Side-chain replacements in a minibinder against a bacterial clan AA aspartic protease

The surface that the binder covered on this bacterial clan AA aspartic protease was assembled from loops, strands and a helical stretch, and it mixed nonpolar side chains with charged ones. The 63-residue minibinder lay against it with two helices.

Target sequence: MGLVTAKIQLKNPRESSLRPVEVEALADSGAVHLCIPKHVQLQLDLDEIDRKEVTLADGSKKKVPYVGPIEVRFKNRVGFTGALVMGDQTLLGAIPMEDMDLVITPRDRKPDINPESPNIATSIVK

Starting binder sequence: MTRAEKRELQRPRDQRVIPLFRRKAERLRRALERNRADGFKASRLQEELDAMRAFVSRLERMQ

Computed backbone of the complex, before any changes:
Amino acid sequence: MGLVTAKIQLKNPRESSLRPVEVEALADSGAVHLCIPKHVQLQLDLDEIDRKEVTLADGSKKKVPYVGPIEVRFKNRVGFTGALVMGDQTLLGAIPMEDMDLVITPRDRKPDINPESPNIATSIVK
Amino acid sequence: MTRAEKRELQRPRDQRVIPLFRRKAERLRRALERNRADGFKASRLQEELDAMRAFVSRLERMQ
Repeated sequence: MGLVTAKIQLKNPRESSLRPVEVEALADSGAVHLCIPKHVQLQLDLDEIDRKEVTLADGSKKKVPYVGPIEVRFKNRVGFTGALVMGDQTLLGAIPMEDMDLVITPRDRKPDINPESPNIATSIVK
Repeated sequence: MTRAEKRELQRPRDQRVIPLFRRKAERLRRALERNRADGFKASRLQEELDAMRAFVSRLERMQ
């Protein structure tokens, strides 16, 4: 998988007075969930509903907050999900992409022959 | 603003959000059924389904 980003808006659907946060999210087919940095959680005043164990890239395990609900918007598509709070960059995993019926297409931006360059590691949050 | 006043402002929003999470939970349930043989994917779908049900339960208790 090549590095593909999408500009998305995140909103707390329970707090109509909070402005959406616009972020450049990394589309990561190896990830399942939406992941957001802590500052995004704080900016959107998102409640923690659970803590989930993830396996970091170095093999260690960590419990991280799972927060929401979150409204995710990309162009004319909208989805509702929770997110893991971890890392410094928003990750758009498979579930939010399915929620918004998004695909990564060659016309929009794709490595044609090397979407998974052997020299480019995919960050996997688990 | 008091806690009671904030809850009353949130109530109509929660009532609109609850059906959306119920619909997502049903999509996840169907996806889980389709992916039963893929243990890793099934485990992740189950975790997300449980989370969506927890969102709904929490919001419903606040109504």

In the starting model, binder helix 1 ran from the target's Pro13 to Ser16 loop toward its Phe80 and Asp99, while helix 2 crossed target Ile49, Tyr66, Pro69 and Ile95. Nothing here was measured: all structures and binding effects were computed.

1. The first design combined R13M+D14S+R44E. Binder Arg13 had rested against target Ser16, Asp14 had formed a salt bridge with target Arg14, and Arg44 had touched target Val32. The predicted consequence for complex formation was a loss. No reliable placement of the binder emerged, so new contacts could not be read. Removing the salt bridge may have contributed, but the three effects could not be separated. The starting design remained the running best.

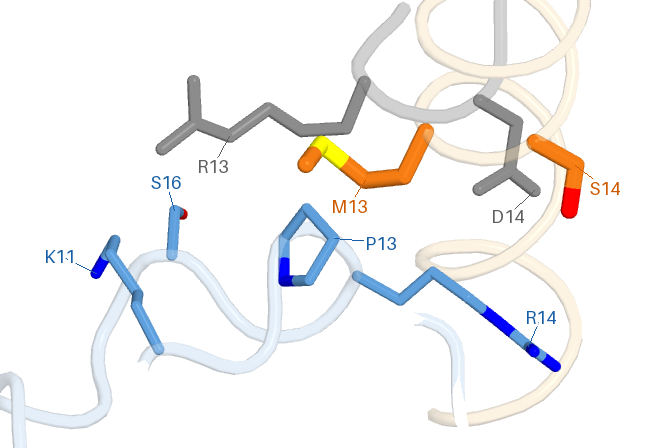
R13M+D14S near target Pro13, Arg14 and Ser16, with old side chains in gray, new ones in orange and target residues in blue. Throughout, dashed lines are the polar contacts of just the one model drawn; some don't hold up in repeat predictions, and the text doesn't count them.

2. In K6Q+R44K+E47Q, the replaced binder residues were Lys6, which had paired with target Glu15, Arg44, which had touched target Val32, and Glu47, which had grazed target His33 and Lys52. Here the replacements lowered predicted binding, and they were dropped. The model did not settle on a pose. Neutralizing two charges may have reduced attraction to the target, though no single replacement could be blamed.

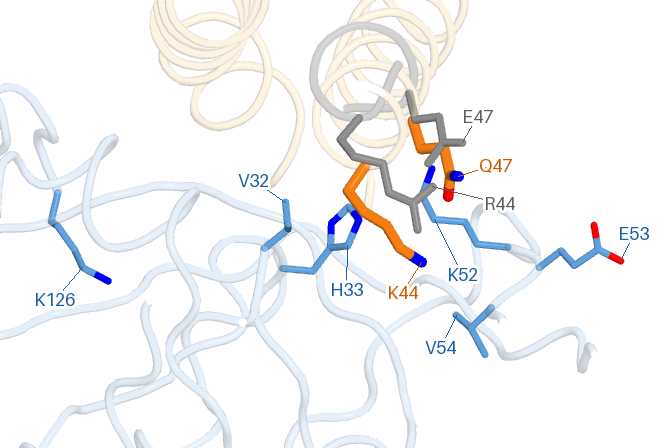
R44K+E47Q near target Val32, His33 and Lys52.

3. L9R+V17L altered helix 1, where binder Leu9 had made no lasting contact and Val17 had leaned on target Pro13. Relative to the running best, this design was predicted to bind far better, and both replacements were carried forward. Arg9 formed a salt bridge with target Glu15, and the longer Leu17 reached target Arg14 as well as Pro13. The binder also shifted: its Arg44 moved from target Val32 to Glu98, and its Lys6 and Arg27 lost their salt bridges. A charge pair and broader nonpolar contact on the same loop probably explained the gain, in unknown shares.

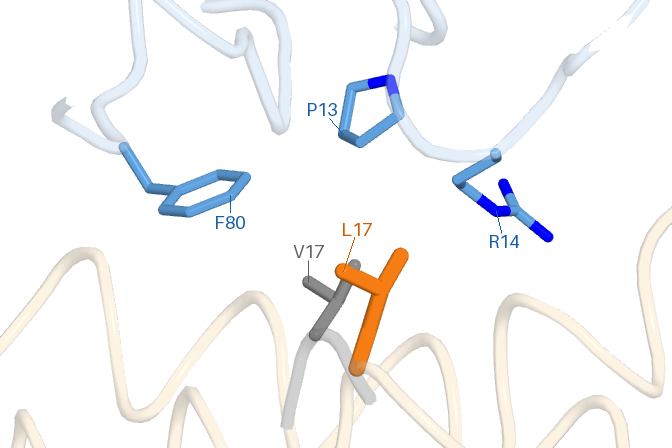
V17L beside target Pro13, Arg14 and Phe80.

4. E48R reversed a charge on helix 2. Binder Glu48 had lain against target Ile95, close to the similarly negative Asp99. Owing to this replacement, the modelled complex strengthened, and the design became the running best. Arg48 kept the contact with Ile95 and formed a salt bridge with Asp99. The likely reason was that repulsion had become attraction, while the long aliphatic stem of arginine still covered the nonpolar neighbour.

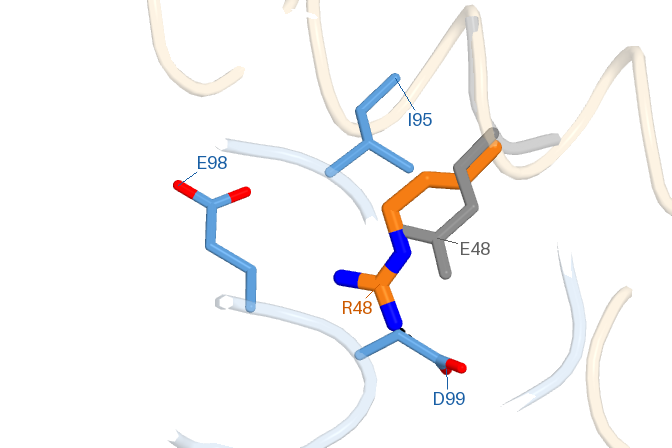
E48R beside target Ile95, Glu98 and Asp99.

5. A54L enlarged a binder alanine that had only brushed target Ile49. The computed effect on complex formation was negligible, and the running best stood. Leu54 packed against target Ile49 and Tyr66, but binder Ala51 lost its contact with Tyr66, and binder Arg58 lost its salt bridge to target Asp47. These gains and losses may have cancelled.

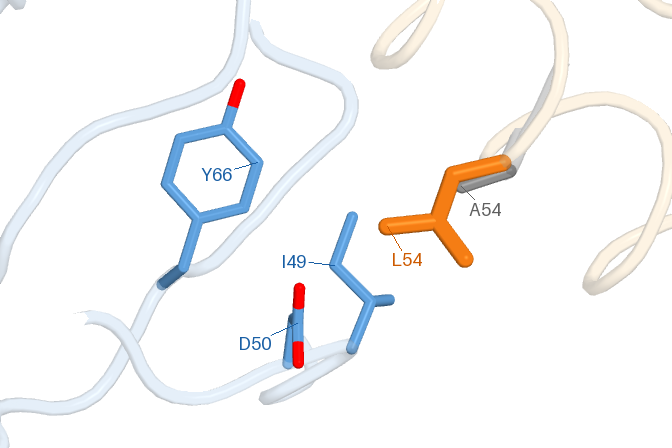
A54L beside target Ile49, Asp50 and Tyr66.

6. D14E lengthened binder Asp14, the salt-bridge partner of target Arg14, by one methylene group. Here the replacement sharply lowered predicted binding and was discarded. The binder had no dependable pose. Because the charge was unchanged, the result suggested that reach and geometry mattered at this position, with the shorter aspartate placing its carboxylate more suitably.

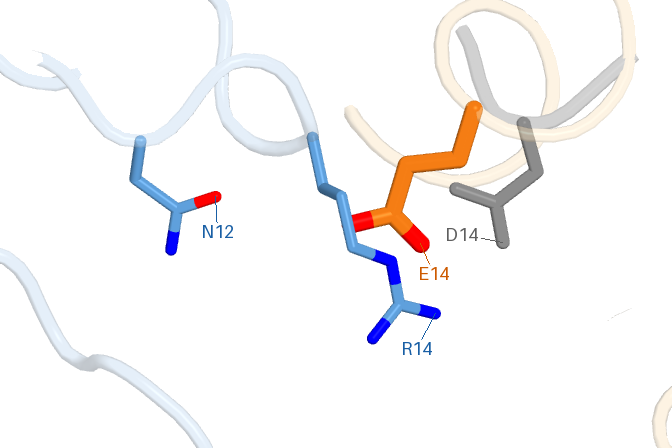
D14E, laid onto the earlier design's pose, near target Asn12 and Arg14.

7. Q10E+L17E+R44K changed both helices. Binder Gln10 had hydrogen-bonded to target Arg14 and Glu15, Leu17 had covered target Pro13 and Arg14, and Arg44 had paired with target Glu98. Relative to the running best, the design was expected to bind far worse, and it was set aside. Its placement was uncertain. Glu10 might have repelled target Glu15, and Glu17 would have put a charge into a largely nonpolar contact, but this design alone could not distinguish the causes.

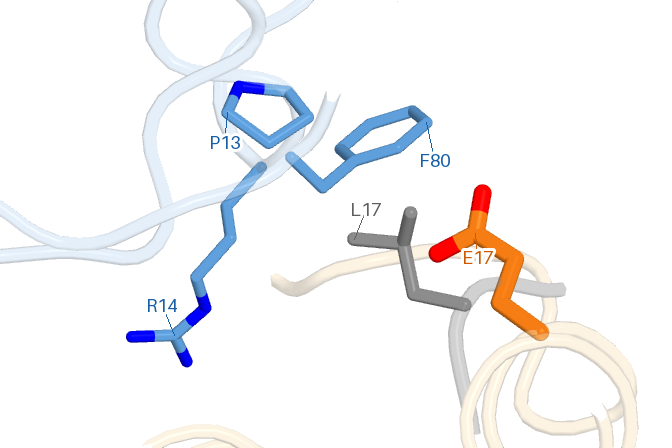
L17E, laid onto the earlier design's pose, near target Pro13, Arg14 and Phe80.

8. F21M+R48Y replaced binder Phe21, which had sat against target Pro69 and Phe80, and Arg48, which had touched target Ile95 and paired with Asp99. With these replacements, the modelled complex weakened greatly, so neither was kept. Met21 retained Pro69 but lost Phe80, and Tyr48 retained Ile95 but lost the salt bridge. The bridge from binder Arg44 to target Glu98 also disappeared. Reduced aromatic packing and lost charge pairing were both plausible causes.

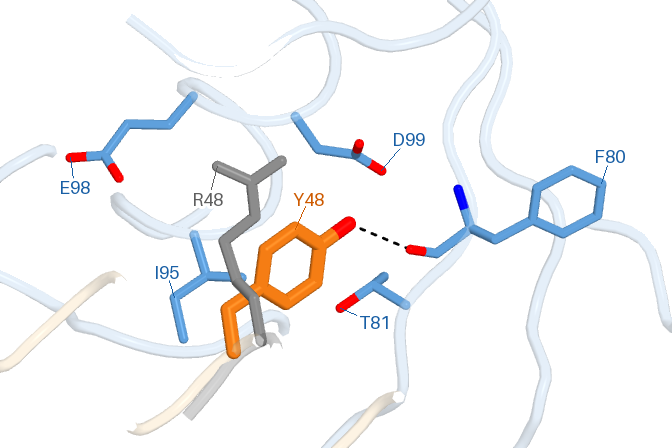
R48Y among target Phe80, Ile95, Glu98 and Asp99.

9. F55Y added a hydroxyl to binder Phe55, whose ring had nestled among target Ile49, Gly68, Pro69 and Thr81. The predicted consequence was a large loss in binding, and Phe55 stayed. No trustworthy pose was obtained. The site probably lacked either room for the hydroxyl or a hydrogen-bond partner to repay the cost of removing it from water.

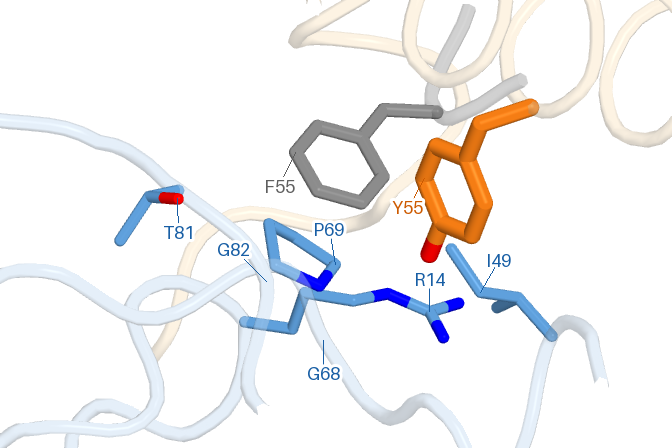
F55Y, laid onto the earlier design's pose, among target Ile49, Gly68, Pro69 and Thr81.

10. L17E was then made alone, at the binder leucine that had covered target Pro13 and Arg14. Here the single replacement greatly lowered predicted binding and was rejected. The binder could not be placed with confidence. Although glutamate can pair with arginine, this position apparently needed nonpolar packing more. L17E could therefore have accounted for the loss in design 7, although that did not show its companions to be harmless.

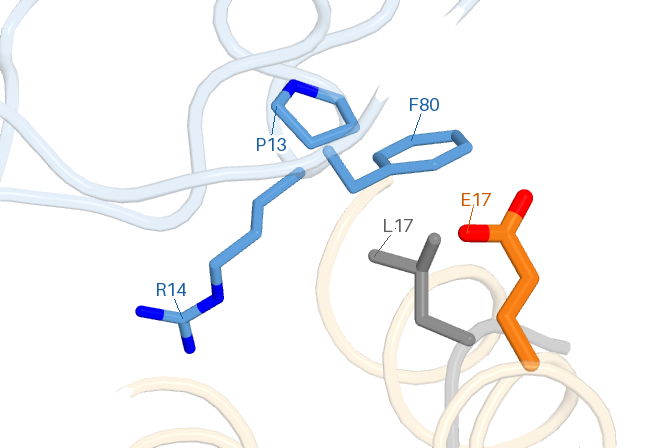
L17E alone, superimposed on the earlier design's pose, with target Pro13, Arg14 and Phe80.

11. A51I+A54L+R58Y changed successive turns of helix 2. Binder Ala51 had touched target Tyr66, and Ala54 had brushed target Ile49. Binder Arg58 had contacted Ile49 and paired with target Asp47, while lying near the positive target Arg14. Relative to the running best, the design was predicted to bind better, and all three replacements were carried forward. Ile51 reached target Ile95, Leu54 covered Ile49 and Tyr66, and Tyr58 lay on Ile49 while hydrogen-bonding to Asp47. Fuller packing and relief of charge repulsion probably helped. Since A54L alone had changed little, the gain seemed to require at least one of its partners.

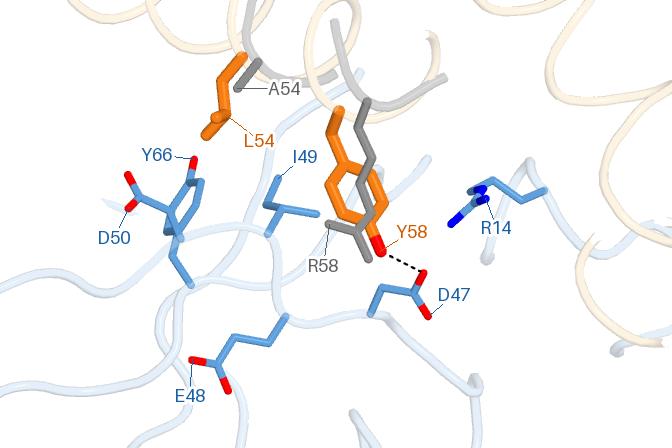
R58Y+A54L near target Arg14, Asp47, Ile49 and Tyr66.

12. F55I+L59H replaced binder Phe55, by then in contact with target Ile49, Pro69, Phe80, Thr81 and Gly82, and binder Leu59, which had leaned on target Arg14. Owing to this pair, the computed complex became much weaker, and the running best was unchanged. Ile55 reached only Pro69 and Thr81, while His59 touched Arg14 and Pro69. The smaller, branched isoleucine probably underfilled the ring's site, though the more polar histidine may also have contributed.

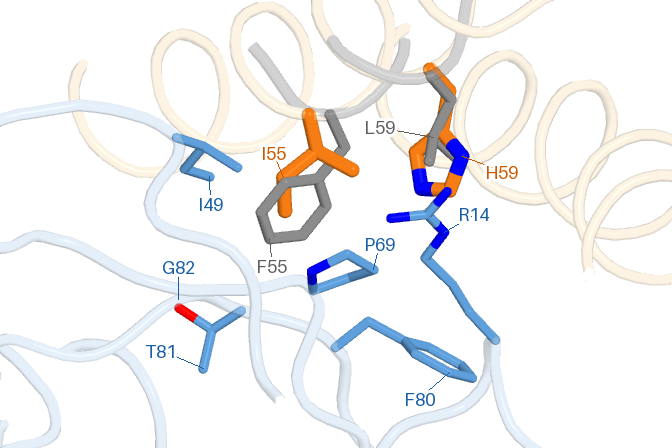
F55I+L59H among target Arg14, Ile49, Pro69, Phe80 and Thr81.

13. In Q10R+A31R+Y58F, binder Gln10 had hydrogen-bonded to target Arg14 and Glu15, Ala31 had had no regular partner, and Tyr58 had contacted target Asp47 and Ile49. The prediction showed no appreciable difference in complex formation, so the design was not adopted. Arg10 formed salt bridges with target Glu15, Asp45 and Asp47, but it approached the positive Arg14, and binder Lys6 lost its own bridge to Asp47. Phe58 kept the packing without the hydrogen bond, and Arg31 found no stable contact. The new charge pairs may simply have offset these costs.

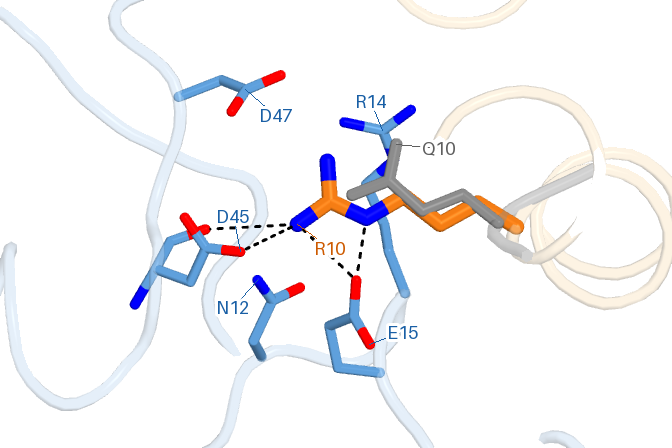
Q10R near target Arg14, Glu15, Asp45 and Asp47.

14. E47I put a nonpolar side chain in place of binder Glu47, which had rested on target His33 and Ile95. Here predicted binding held about steady, and Glu47 was retained. Ile47 touched only Ile95, suggesting that neither the charge nor the His33 contact contributed much on balance.

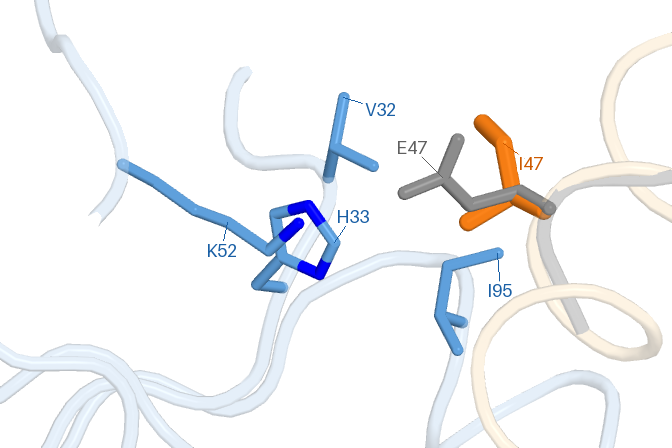
E47I near target His33, Lys52 and Ile95.

15. K24I replaced binder Lys24, which had lain along target Phe80. Relative to the running best, the design was expected to bind about equally well, and it was not carried forward. Ile24 scarcely reached Phe80. That contact was probably dispensable, perhaps because binder Leu20 and Phe21 also covered the ring.

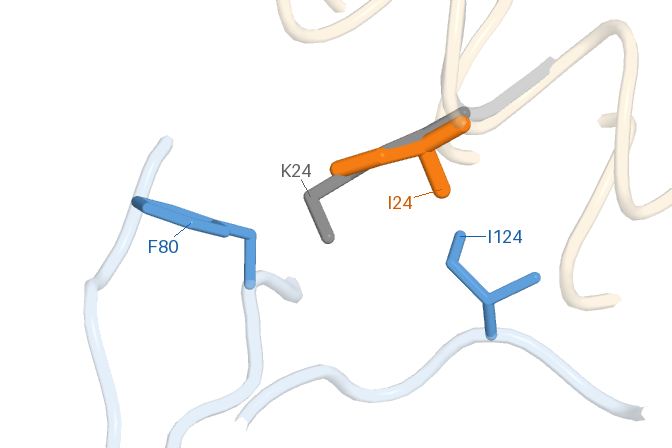
K24I near target Phe80 and Ile124.

16. R44K was made alone, at the binder arginine that had packed against target Glu98 and formed a salt bridge with it. With this replacement, the modelled complex stayed about as strong as before, and Arg44 remained. Lys44 preserved both interactions, so either positive side chain appeared to serve. This also made R44K an unlikely cause of the loss in design 7.

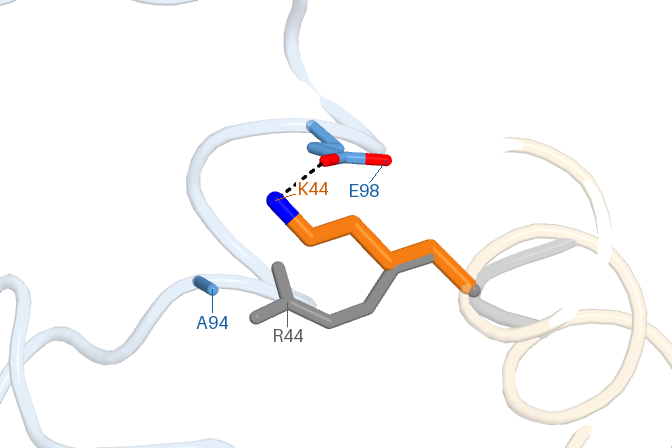
R44K beside target Ala94 and Glu98.

The overall best was design 11, which carried L9R+V17L+E48R+A51I+A54L+R58Y. It was predicted to bind far better than the start, and its interface was modelled with confidence.

Final binder sequence: MTRAEKRERQRPRDQRLIPLFRRKAERLRRALERNRADGFKASRLQERLDIMRLFVSYLERMQ

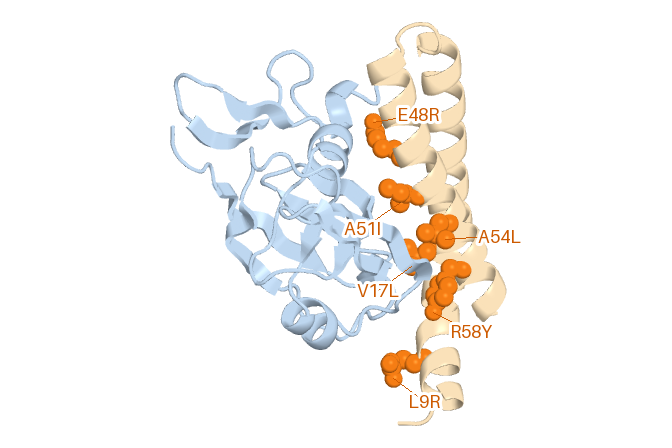
The whole final complex, with the target in pale blue, the binder in pale orange and side chains that differ from the start as orange spheres.

The predictions favored a well-filled nonpolar centre. Binder Phe55 occupied the site formed by target Ile49, Pro69 and Phe80 to Gly82, with binder Phe21 alongside and Leu17 against target Pro13 and Arg14. Binder Ile51, Leu54 and an aromatic residue at position 58 were favored as a group, covering target Ile95, Tyr66 and Ile49.

Around that centre, the predictions favored matched charges: binder Asp14 facing target Arg14, Arg48 facing target Asp99 and, tested together with Leu17, Arg9 facing target Glu15. Arginine or lysine served at binder position 44, opposite target Glu98, while positions 24 and 47 tolerated isoleucine without benefit. The clearest things to avoid in the binder were glutamate at position 14, 17 or 48 and tyrosine at 55, along with the combinations that removed the ring of Phe21 or Phe55.